Scientist: The target is a hydrophobin from Puccinia graminis f. sp. tritici: MKLSTTSFGIPMVILLFQLQASQVASFGCVNAGQDFPYPHCASKVRQESYSDGERIDVVDLIAAPWNGDFHYCDKDPFKTEACCKTDNPEFSVTKLILPDICHRPDGTRLLLN

The starting nanobody is: QVQLVESGGGLVQAGGSLRLSCAVSGRTFSTYAMGWFRQAPGKEREFVAGIDWDGGITYVADSAKGRFTISRDNAKNSVYLQMDSLKPEDTALYYCAASKNGRYIFFIVSSPYPYWGQGTQVTVSS

Computed backbone of the complex, before any changes:
Amino acid sequence: MKLSTTSFGIPMVILLFQLQASQVASFGCVNAGQDFPYPHCASKVRQESYSDGERIDVVDLIAAPWNGDFHYCDKDPFKTEACCKTDNPEFSVTKLILPDICHRPDGTRLLLN
Amino acid sequence: QVQLVESGGGLVQAGGSLRLSCAVSGRTFSTYAMGWFRQAPGKEREFVAGIDWDGGITYVADSAKGRFTISRDNAKNSVYLQMDSLKPEDTALYYCAASKNGRYIFFIVSSPYPYWGQGTQVTVSS
């Protein structure tokens, strides 16, 4: 009598599921550059209009939540992982200057559209 | 309600330095994002430098990067522009501008700034 192929199947599925979930859900800013250490989640680009007729593309950022193990960005509209120059928990920047304020976790400039 | 007064402008030779100050009236200066803009005769107003409410983010235009530094002192309700290695093309009327939403960082565009000073003249001679 074996704790057998069924036991092997279940542990292998759990292990693969754990590896997949960990790979999808986590980020940090260790590779973003020394000037960009602070994890944030960036929104989709939105447009603001002003009375002088100017329209400005704006991105909102919030501090990336921490679950005890890693940072993550899983709530609409804040789905884009970002590493920023500031630890401010909430701010907004123009799309045009965003790449100079925040990088992607891999250290590339954060370009949205 | 919000008054911005620039000072520290003047005539300086190329390669010289000036420090501009902007004194801001009101009890909520520490919540403002601040910017410096300049306008030379016959040119459009252009961005020079910006700073968020606590100084955590600064941004300097490419034409001034490495030469100009923006800072703030919230205890003195003031923002500063230290200008080093001045060039004749830096000649302009320099304005400070304020936005009450200090987390709204629109440095390079003027429309989000409802409050402006009258400006201080900087003239850089060859």
């Amino acid at each position: 009598m074996k704790l057998s192929t069924t036991s092997f199947g279940i542990p292998m599925v759990i292990l693969l599921f754990q590896l997949q979930a960990s790979q999808v859900a986590s980020f940090g800013c260790v590779n973003a550059g020394q000037d960009f250490p602070y994890p944030h989640c960036a929104s989709k680009v939105r447009q603001e209009s002003y009375s002088d007729g100017e329209r400005i593309d704006v991105v909102d950022l919030i501090a990336a939540p921490w679950n005890g193990d890693f940072h993550y960005c899983d709530k609409d509209p804040f789905k884009t992982e970002a590493c920023c120059k500031t630890d401010n928990p909430e701010f907004s920047v123009t799309k045009l200057i965003l790449p100079d304020i925040c990088h992607r976790p891999d250290g590339t400039r954060l370009l949205l559209n | 309600q919000v008054q911005l007064v620039e000072s520290g402008g003047g005539l300086v030779q190329a390669g010289g330095s000036l420090r501009l100050s902007c004194a801001v009236s009101g009890r909520t200066f520490s919540t403002y994002a601040m910017g410096w803009f300049r306008q030379a005769p016959g040119k459009e107003r252009e961005f020079v430098a910006g700073i968020d409410w606590d100084g955590g983010i600064t941004y300097v235009a490419d034409s001034a990067k490495g030469r100009f530094t923006i800072s703030r002192d919230n205890a003195k309700n003031s923002v500063y522009l230290q200008m080093d290695s001045l060039k004749p093309e830096d000649t302009a009327l320099y304005y400070c501008a304020a936005s009450k939403n200090g987390r709204y960082i629109f440095f390079i565009v003027s429309s989000p700034y409802p409050y402006w000073g009258q400006g201080t003249q900087v003239t850089v001679s060859s």

All structures and outcomes here are computed predictions, with no affinity measurements behind them.

What does W53->T in the binder's CDR2 do?

Colleague: It is predicted to destabilize the complex, so W53 stays. Tryptophan only grazes target N88, and threonine has no steady partner. The pose shifts and binder F106 loses target V58 and T94, which may explain the cost.

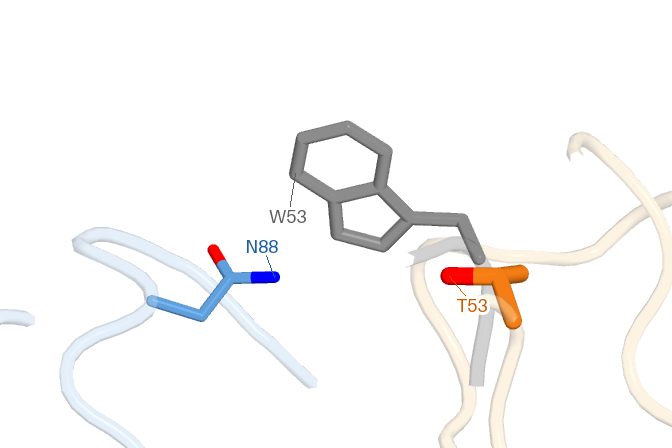
W53->T near target N88, with the old side chain gray, the new one orange and target residues blue. These views use one predicted model apiece and draw its polar contacts as dashes; a bond that most other predictions lack is treated as absent in the text.

Scientist: And S111->G in CDR3?

Colleague: That is predicted to destabilize the complex greatly and is dropped. Serine lies against target Y50 and E54 and hydrogen-bonds to target D52. With glycine, no reliable pose emerges, leaving the cause uncertain.

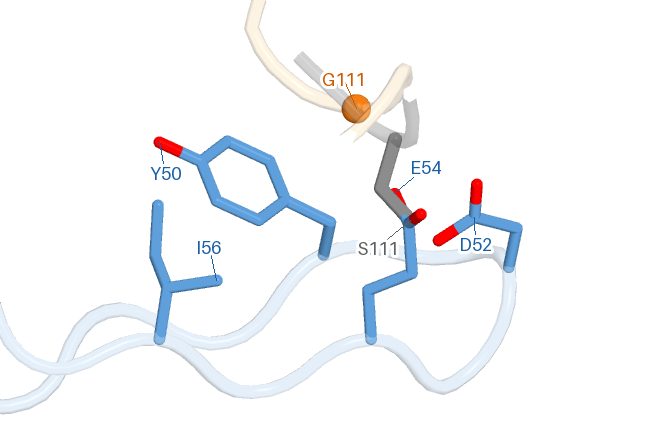
S111->G beside target Y50, D52, E54 and I56.

Scientist: What about F106->W in the same loop?

Colleague: The prediction is a less stable complex, so F106 remains. Phenylalanine rests on target strand residues I56, V58 and T94. Tryptophan trades T94 for target E48, perhaps because its larger ring sits differently.

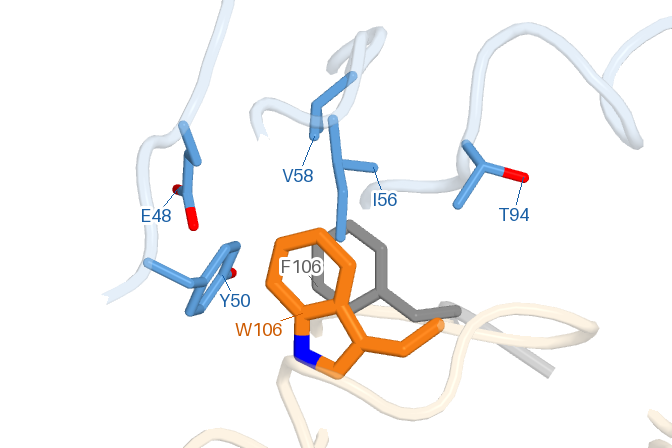
F106->W among target E48, Y50, I56, V58 and T94.

Scientist: Suppose Y104->R, I105->L and I108->T come together in CDR3.

Colleague: They are predicted to stabilize the complex, and this becomes the working design. Where tyrosine lay against target E48 and S92, arginine forms a salt bridge with E48 and a hydrogen bond with target Y50, though it sits near the target's positive R46.

Leucine keeps the packing against target F91 and V93 and the backbone hydrogen bond to S92, but loses the one to T94. Threonine only brushes target L96 and I97, where isoleucine packed. The salt bridge may help, but no mutation can be credited alone.

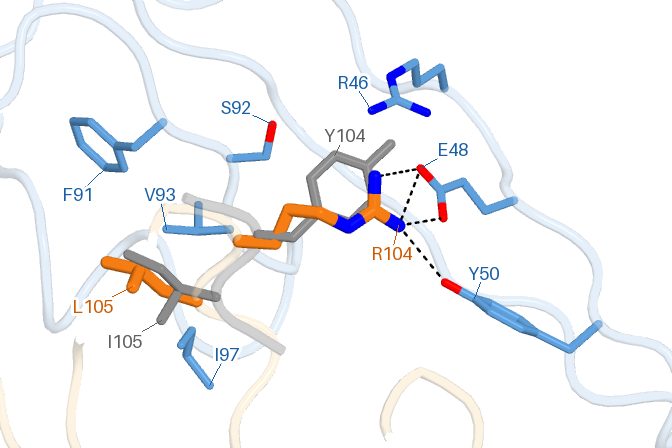
I105->L and Y104->R with target R46, E48, Y50, F91, S92 and V93.

Scientist: How do Y59->I in CDR2 and R103->H in CDR3 fare?

Colleague: Strong destabilization is predicted, and neither is kept. Binder Y59 packs against target helix residues I97 and D100, hydrogen-bonding to the latter, while binder R103 touches target F91 and pairs with the S92 backbone. The variant cannot be placed confidently, so its contacts are unknown.

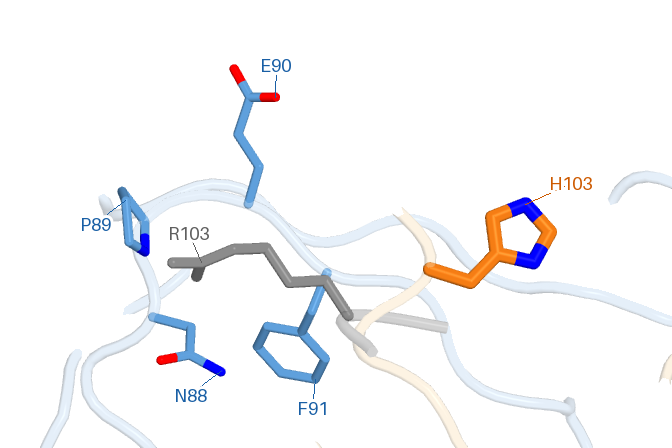
R103->H laid onto the earlier pose, near target N88, P89, E90 and F91.

Scientist: What if R104->Y and T108->I restore the original residues, alongside P114->T in CDR3?

Colleague: This step is predicted to destabilize the complex severely and is discarded. Tyrosine replaces the salt bridge with hydrogen bonds to target R46 and E48, and isoleucine regains target L96 and I97. Binder position 114 has no steady contact either way. Meanwhile, binder F106 loses target E48, V58 and S92. That loss or the missing charge pair could matter, but the mutations are not separated.

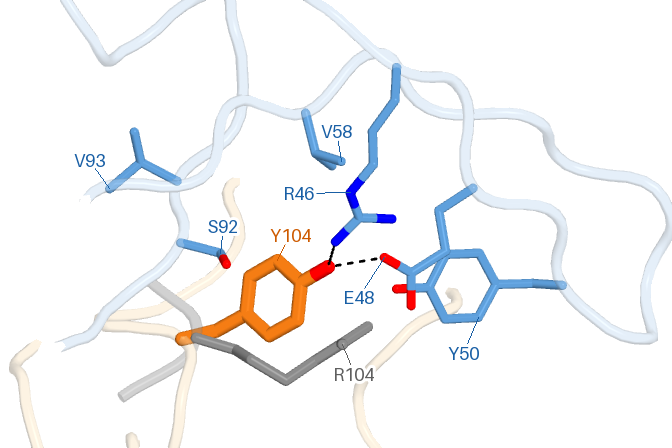
R104->Y near target R46, E48, Y50, V58 and S92.

Scientist: And S111->V?

Colleague: Valine is predicted to destabilize the complex, so serine stays. It still meets target Y50, but loses E54 and has no hydroxyl for target D52. A branched, nonpolar group may suit this acidic patch poorly.

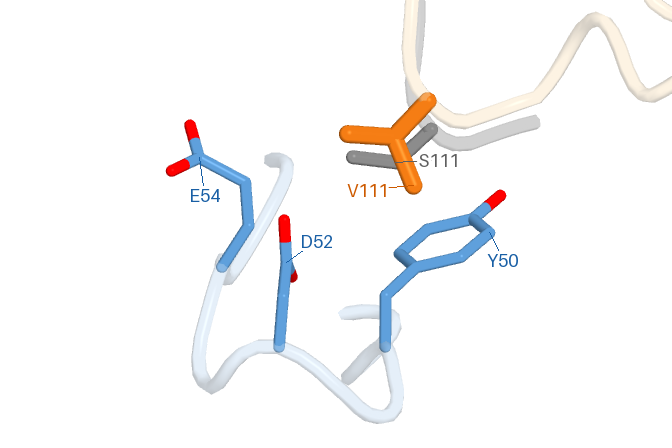
S111->V beside target Y50, D52 and E54.

Scientist: What happens with L105->H?

Colleague: A large predicted destabilization rules it out. Histidine retains target F91 and the backbone bond to S92 but loses V93, while binder I57 and R103 lose target K85 and F91, respectively. This hydrophobic spot probably prefers an aliphatic side chain to a polar ring.

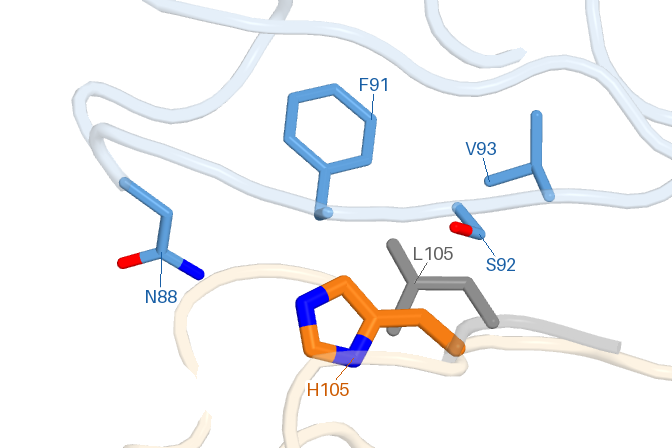
L105->H with target N88, F91, S92 and V93.

Scientist: How about P112->A in CDR3?

Colleague: It is predicted to stabilize the complex and joins the working design. Proline touched target Y50 and I56. Alanine keeps only Y50, while binder F106 picks up I56. Removing the rigid ring may let the loop settle differently, even though binder R104 loses its hydrogen bond to target Y50 and binder S111 leaves target E54.

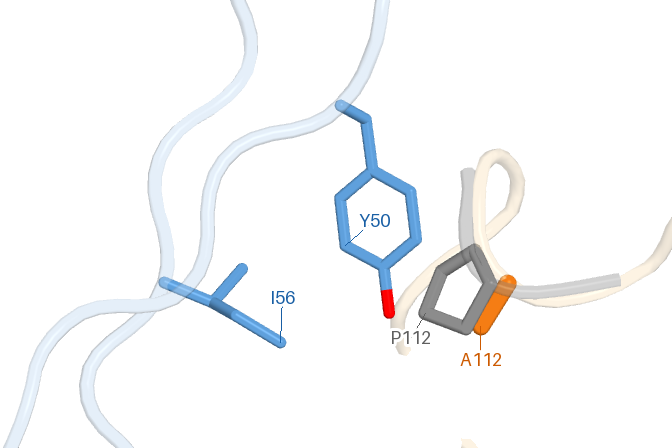
P112->A next to target Y50 and I56.

Scientist: What comes of W53->T paired with P114->D?

Colleague: The pair is predicted to stabilize the complex, and both carry forward. The faint contact with target N88 goes, and neither new residue steadily touches the target. Binder I57 gains target I101, while binder Y59 loses its hydrogen bond to target D100. These contacts do not clearly explain the gain. W53->T was unfavorable alone earlier, so its partner or the changed background may matter.

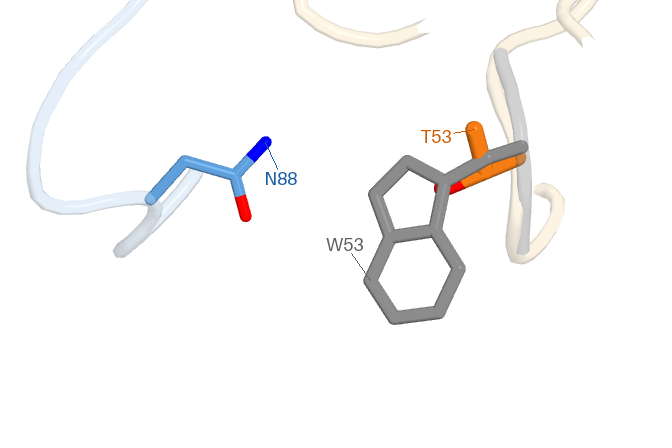
W53->T near target N88.

Scientist: And S111->G on this working design?

Colleague: Predicted stability is about unchanged, and serine is retained. Glycine gives up the hydrogen bond and only skims target Y50, D52 and E54, while binder F106 gains Y50. The same mutation was very costly earlier, so the need for serine seems to depend on the surrounding sequence.

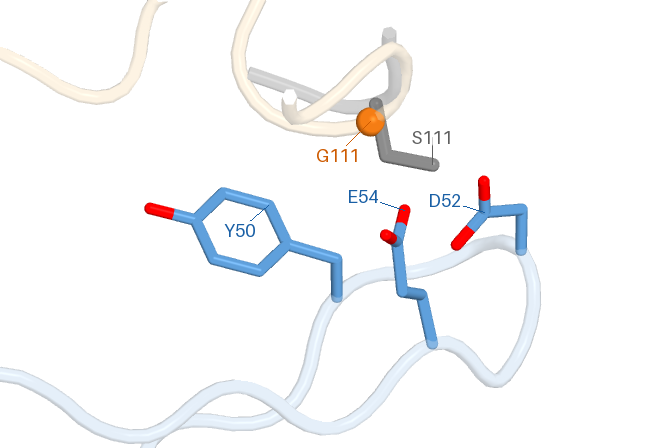
S111->G with target Y50, D52 and E54.

Scientist: What do L105->S and T108->V do?

Colleague: Together they are predicted to destabilize the complex sharply, so both are dropped. Serine keeps the backbone bond to target S92 but loses F91 and V93. Valine, like threonine, hardly reaches target L96 and I97. Lost hydrophobic packing is the likelier cause, consistent with L105->H.

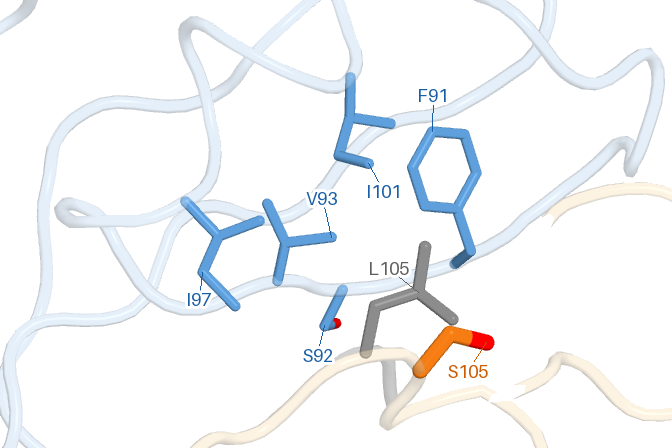
L105->S among target F91, S92, V93, I97 and I101.

Scientist: What about Y59->S?

Colleague: Destabilization is predicted, so tyrosine stays. Its ring lies against target I97 and D100, whereas serine just grazes I97. The smaller side chain is probably too short to cover the helix.

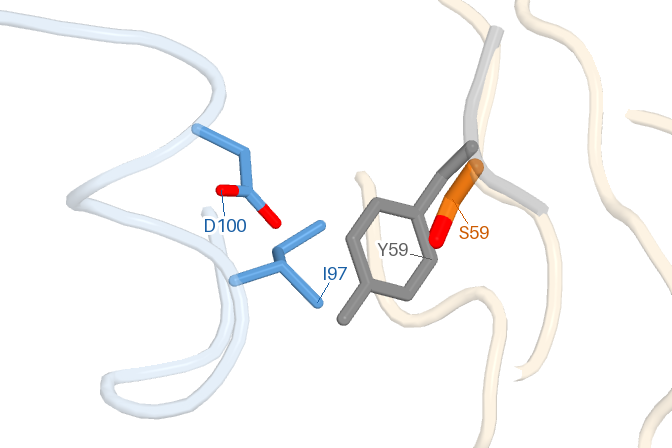
Y59->S beside target I97 and D100.

Scientist: And A33->S in CDR1?

Colleague: The complex is predicted to be about as stable as before, and the mutation is not adopted. Neither residue steadily touches the target, which fits that result.

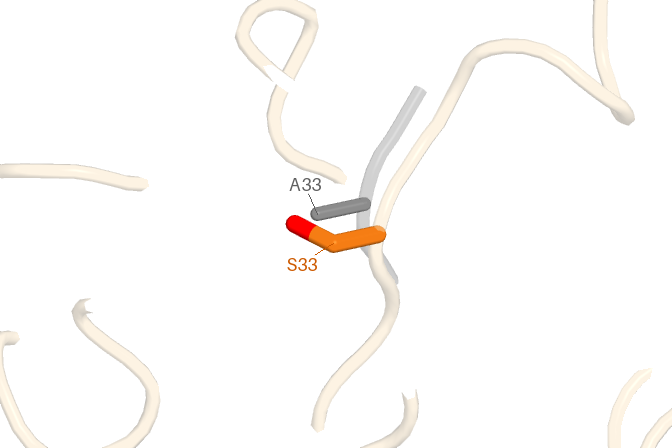
A33->S, with no target residue close enough to draw.

Scientist: Suppose I57->A in CDR2 comes with Y59->K and S111->P.

Colleague: They are predicted to destabilize the complex heavily, and none is kept. The old residues touch target K85, T86 and I101, target I97 and D100, and target Y50 and D52, respectively. No trustworthy pose emerges for the variant. Reduced packing or a proline-constrained loop could contribute.

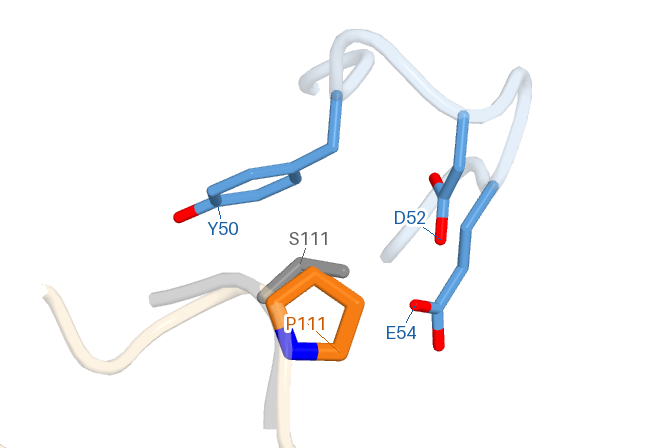
S111->P laid onto the earlier pose, near target Y50, D52 and E54.

Scientist: How do Y59->W, F106->W and V109->G turn out?

Colleague: Major destabilization is predicted, so the working design stands. Binder W59 keeps tyrosine's partners, and binder W106 adds target E48 and Y50 while losing S92. In CDR3, glycine surrenders valine's contact with target I56 and only brushes Y50. The blame cannot be divided, though F106->W was also unfavorable alone.

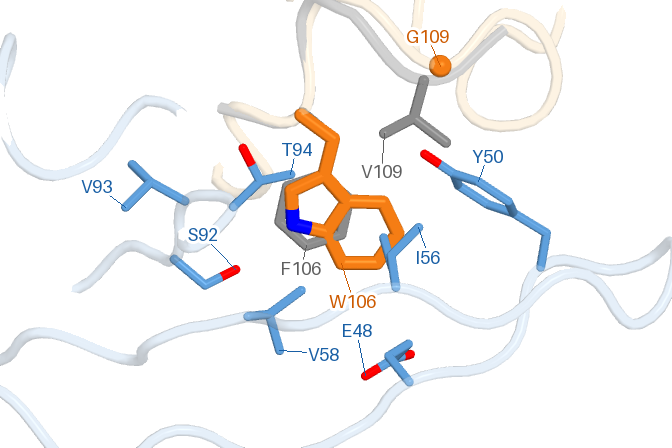
F106->W and V109->G with target E48, Y50, I56, V58, S92, V93 and T94.

Scientist: And the binder's D52->S, I57->L and S111->G?

Colleague: They leave predicted stability much the same and are not carried forward. Binder position 52, in CDR2, has no steady contact either way. Leucine keeps target K85, T86 and I101, and glycine swaps serine's bond to target D52 for a backbone hydrogen bond to E54. Binder R103 gains a salt bridge with target E90, while binder L105 and F106 lose some packing, so the effects may cancel.

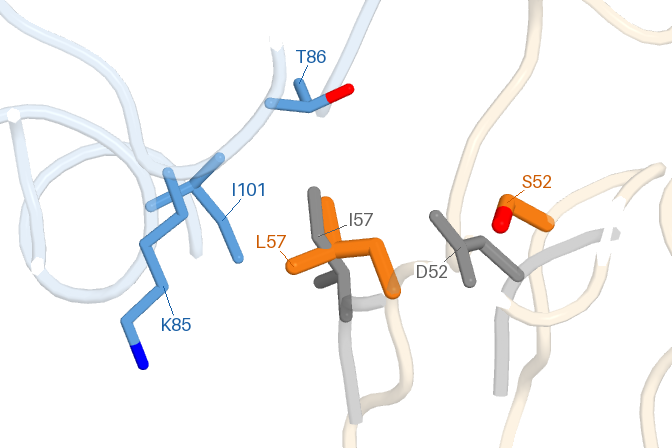
I57->L and D52->S with target K85, T86 and I101.

Scientist: Which design is best overall?

Colleague: The one carrying W53->T, Y104->R, I105->L, I108->T, P112->A and P114->D. It is predicted to form a far more stable complex than the starting nanobody, with a confidently modelled interface.

Its sequence is: QVQLVESGGGLVQAGGSLRLSCAVSGRTFSTYAMGWFRQAPGKEREFVAGIDTDGGITYVADSAKGRFTISRDNAKNSVYLQMDSLKPEDTALYYCAASKNGRRLFFTVSSAYDYWGQGTQVTVSS

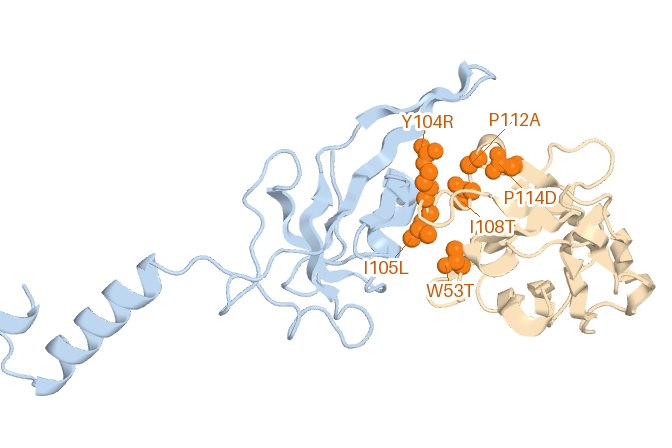
The whole final complex, with the target pale blue, the binder pale orange and side chains that differ from the start as orange spheres.

Scientist: So what does this target want from a binder?

Colleague: The predictions favor a CDR3 that pairs its backbone with target S92 through binder positions 103 and 105 and covers the neighboring strands with hydrophobic side chains. That means an aliphatic residue such as leucine at 105 for target F91 and V93, and phenylalanine at 106 for target I56, V58 and T94. Binder F107, V109 and a small alanine at 112 add packing against target I97, I56 and Y50, respectively.

Arginine at binder 104, facing target E48, belongs to the favored combination, though its effect is never isolated. Serine at 111 suits target D52, with glycine tolerated only in some backgrounds. In CDR2, the predictions favor tyrosine at 59 against the target helix, and isoleucine or leucine at 57.

They argue against polar residues at 105, tryptophan at 106, valine at 111 and a short side chain at 59.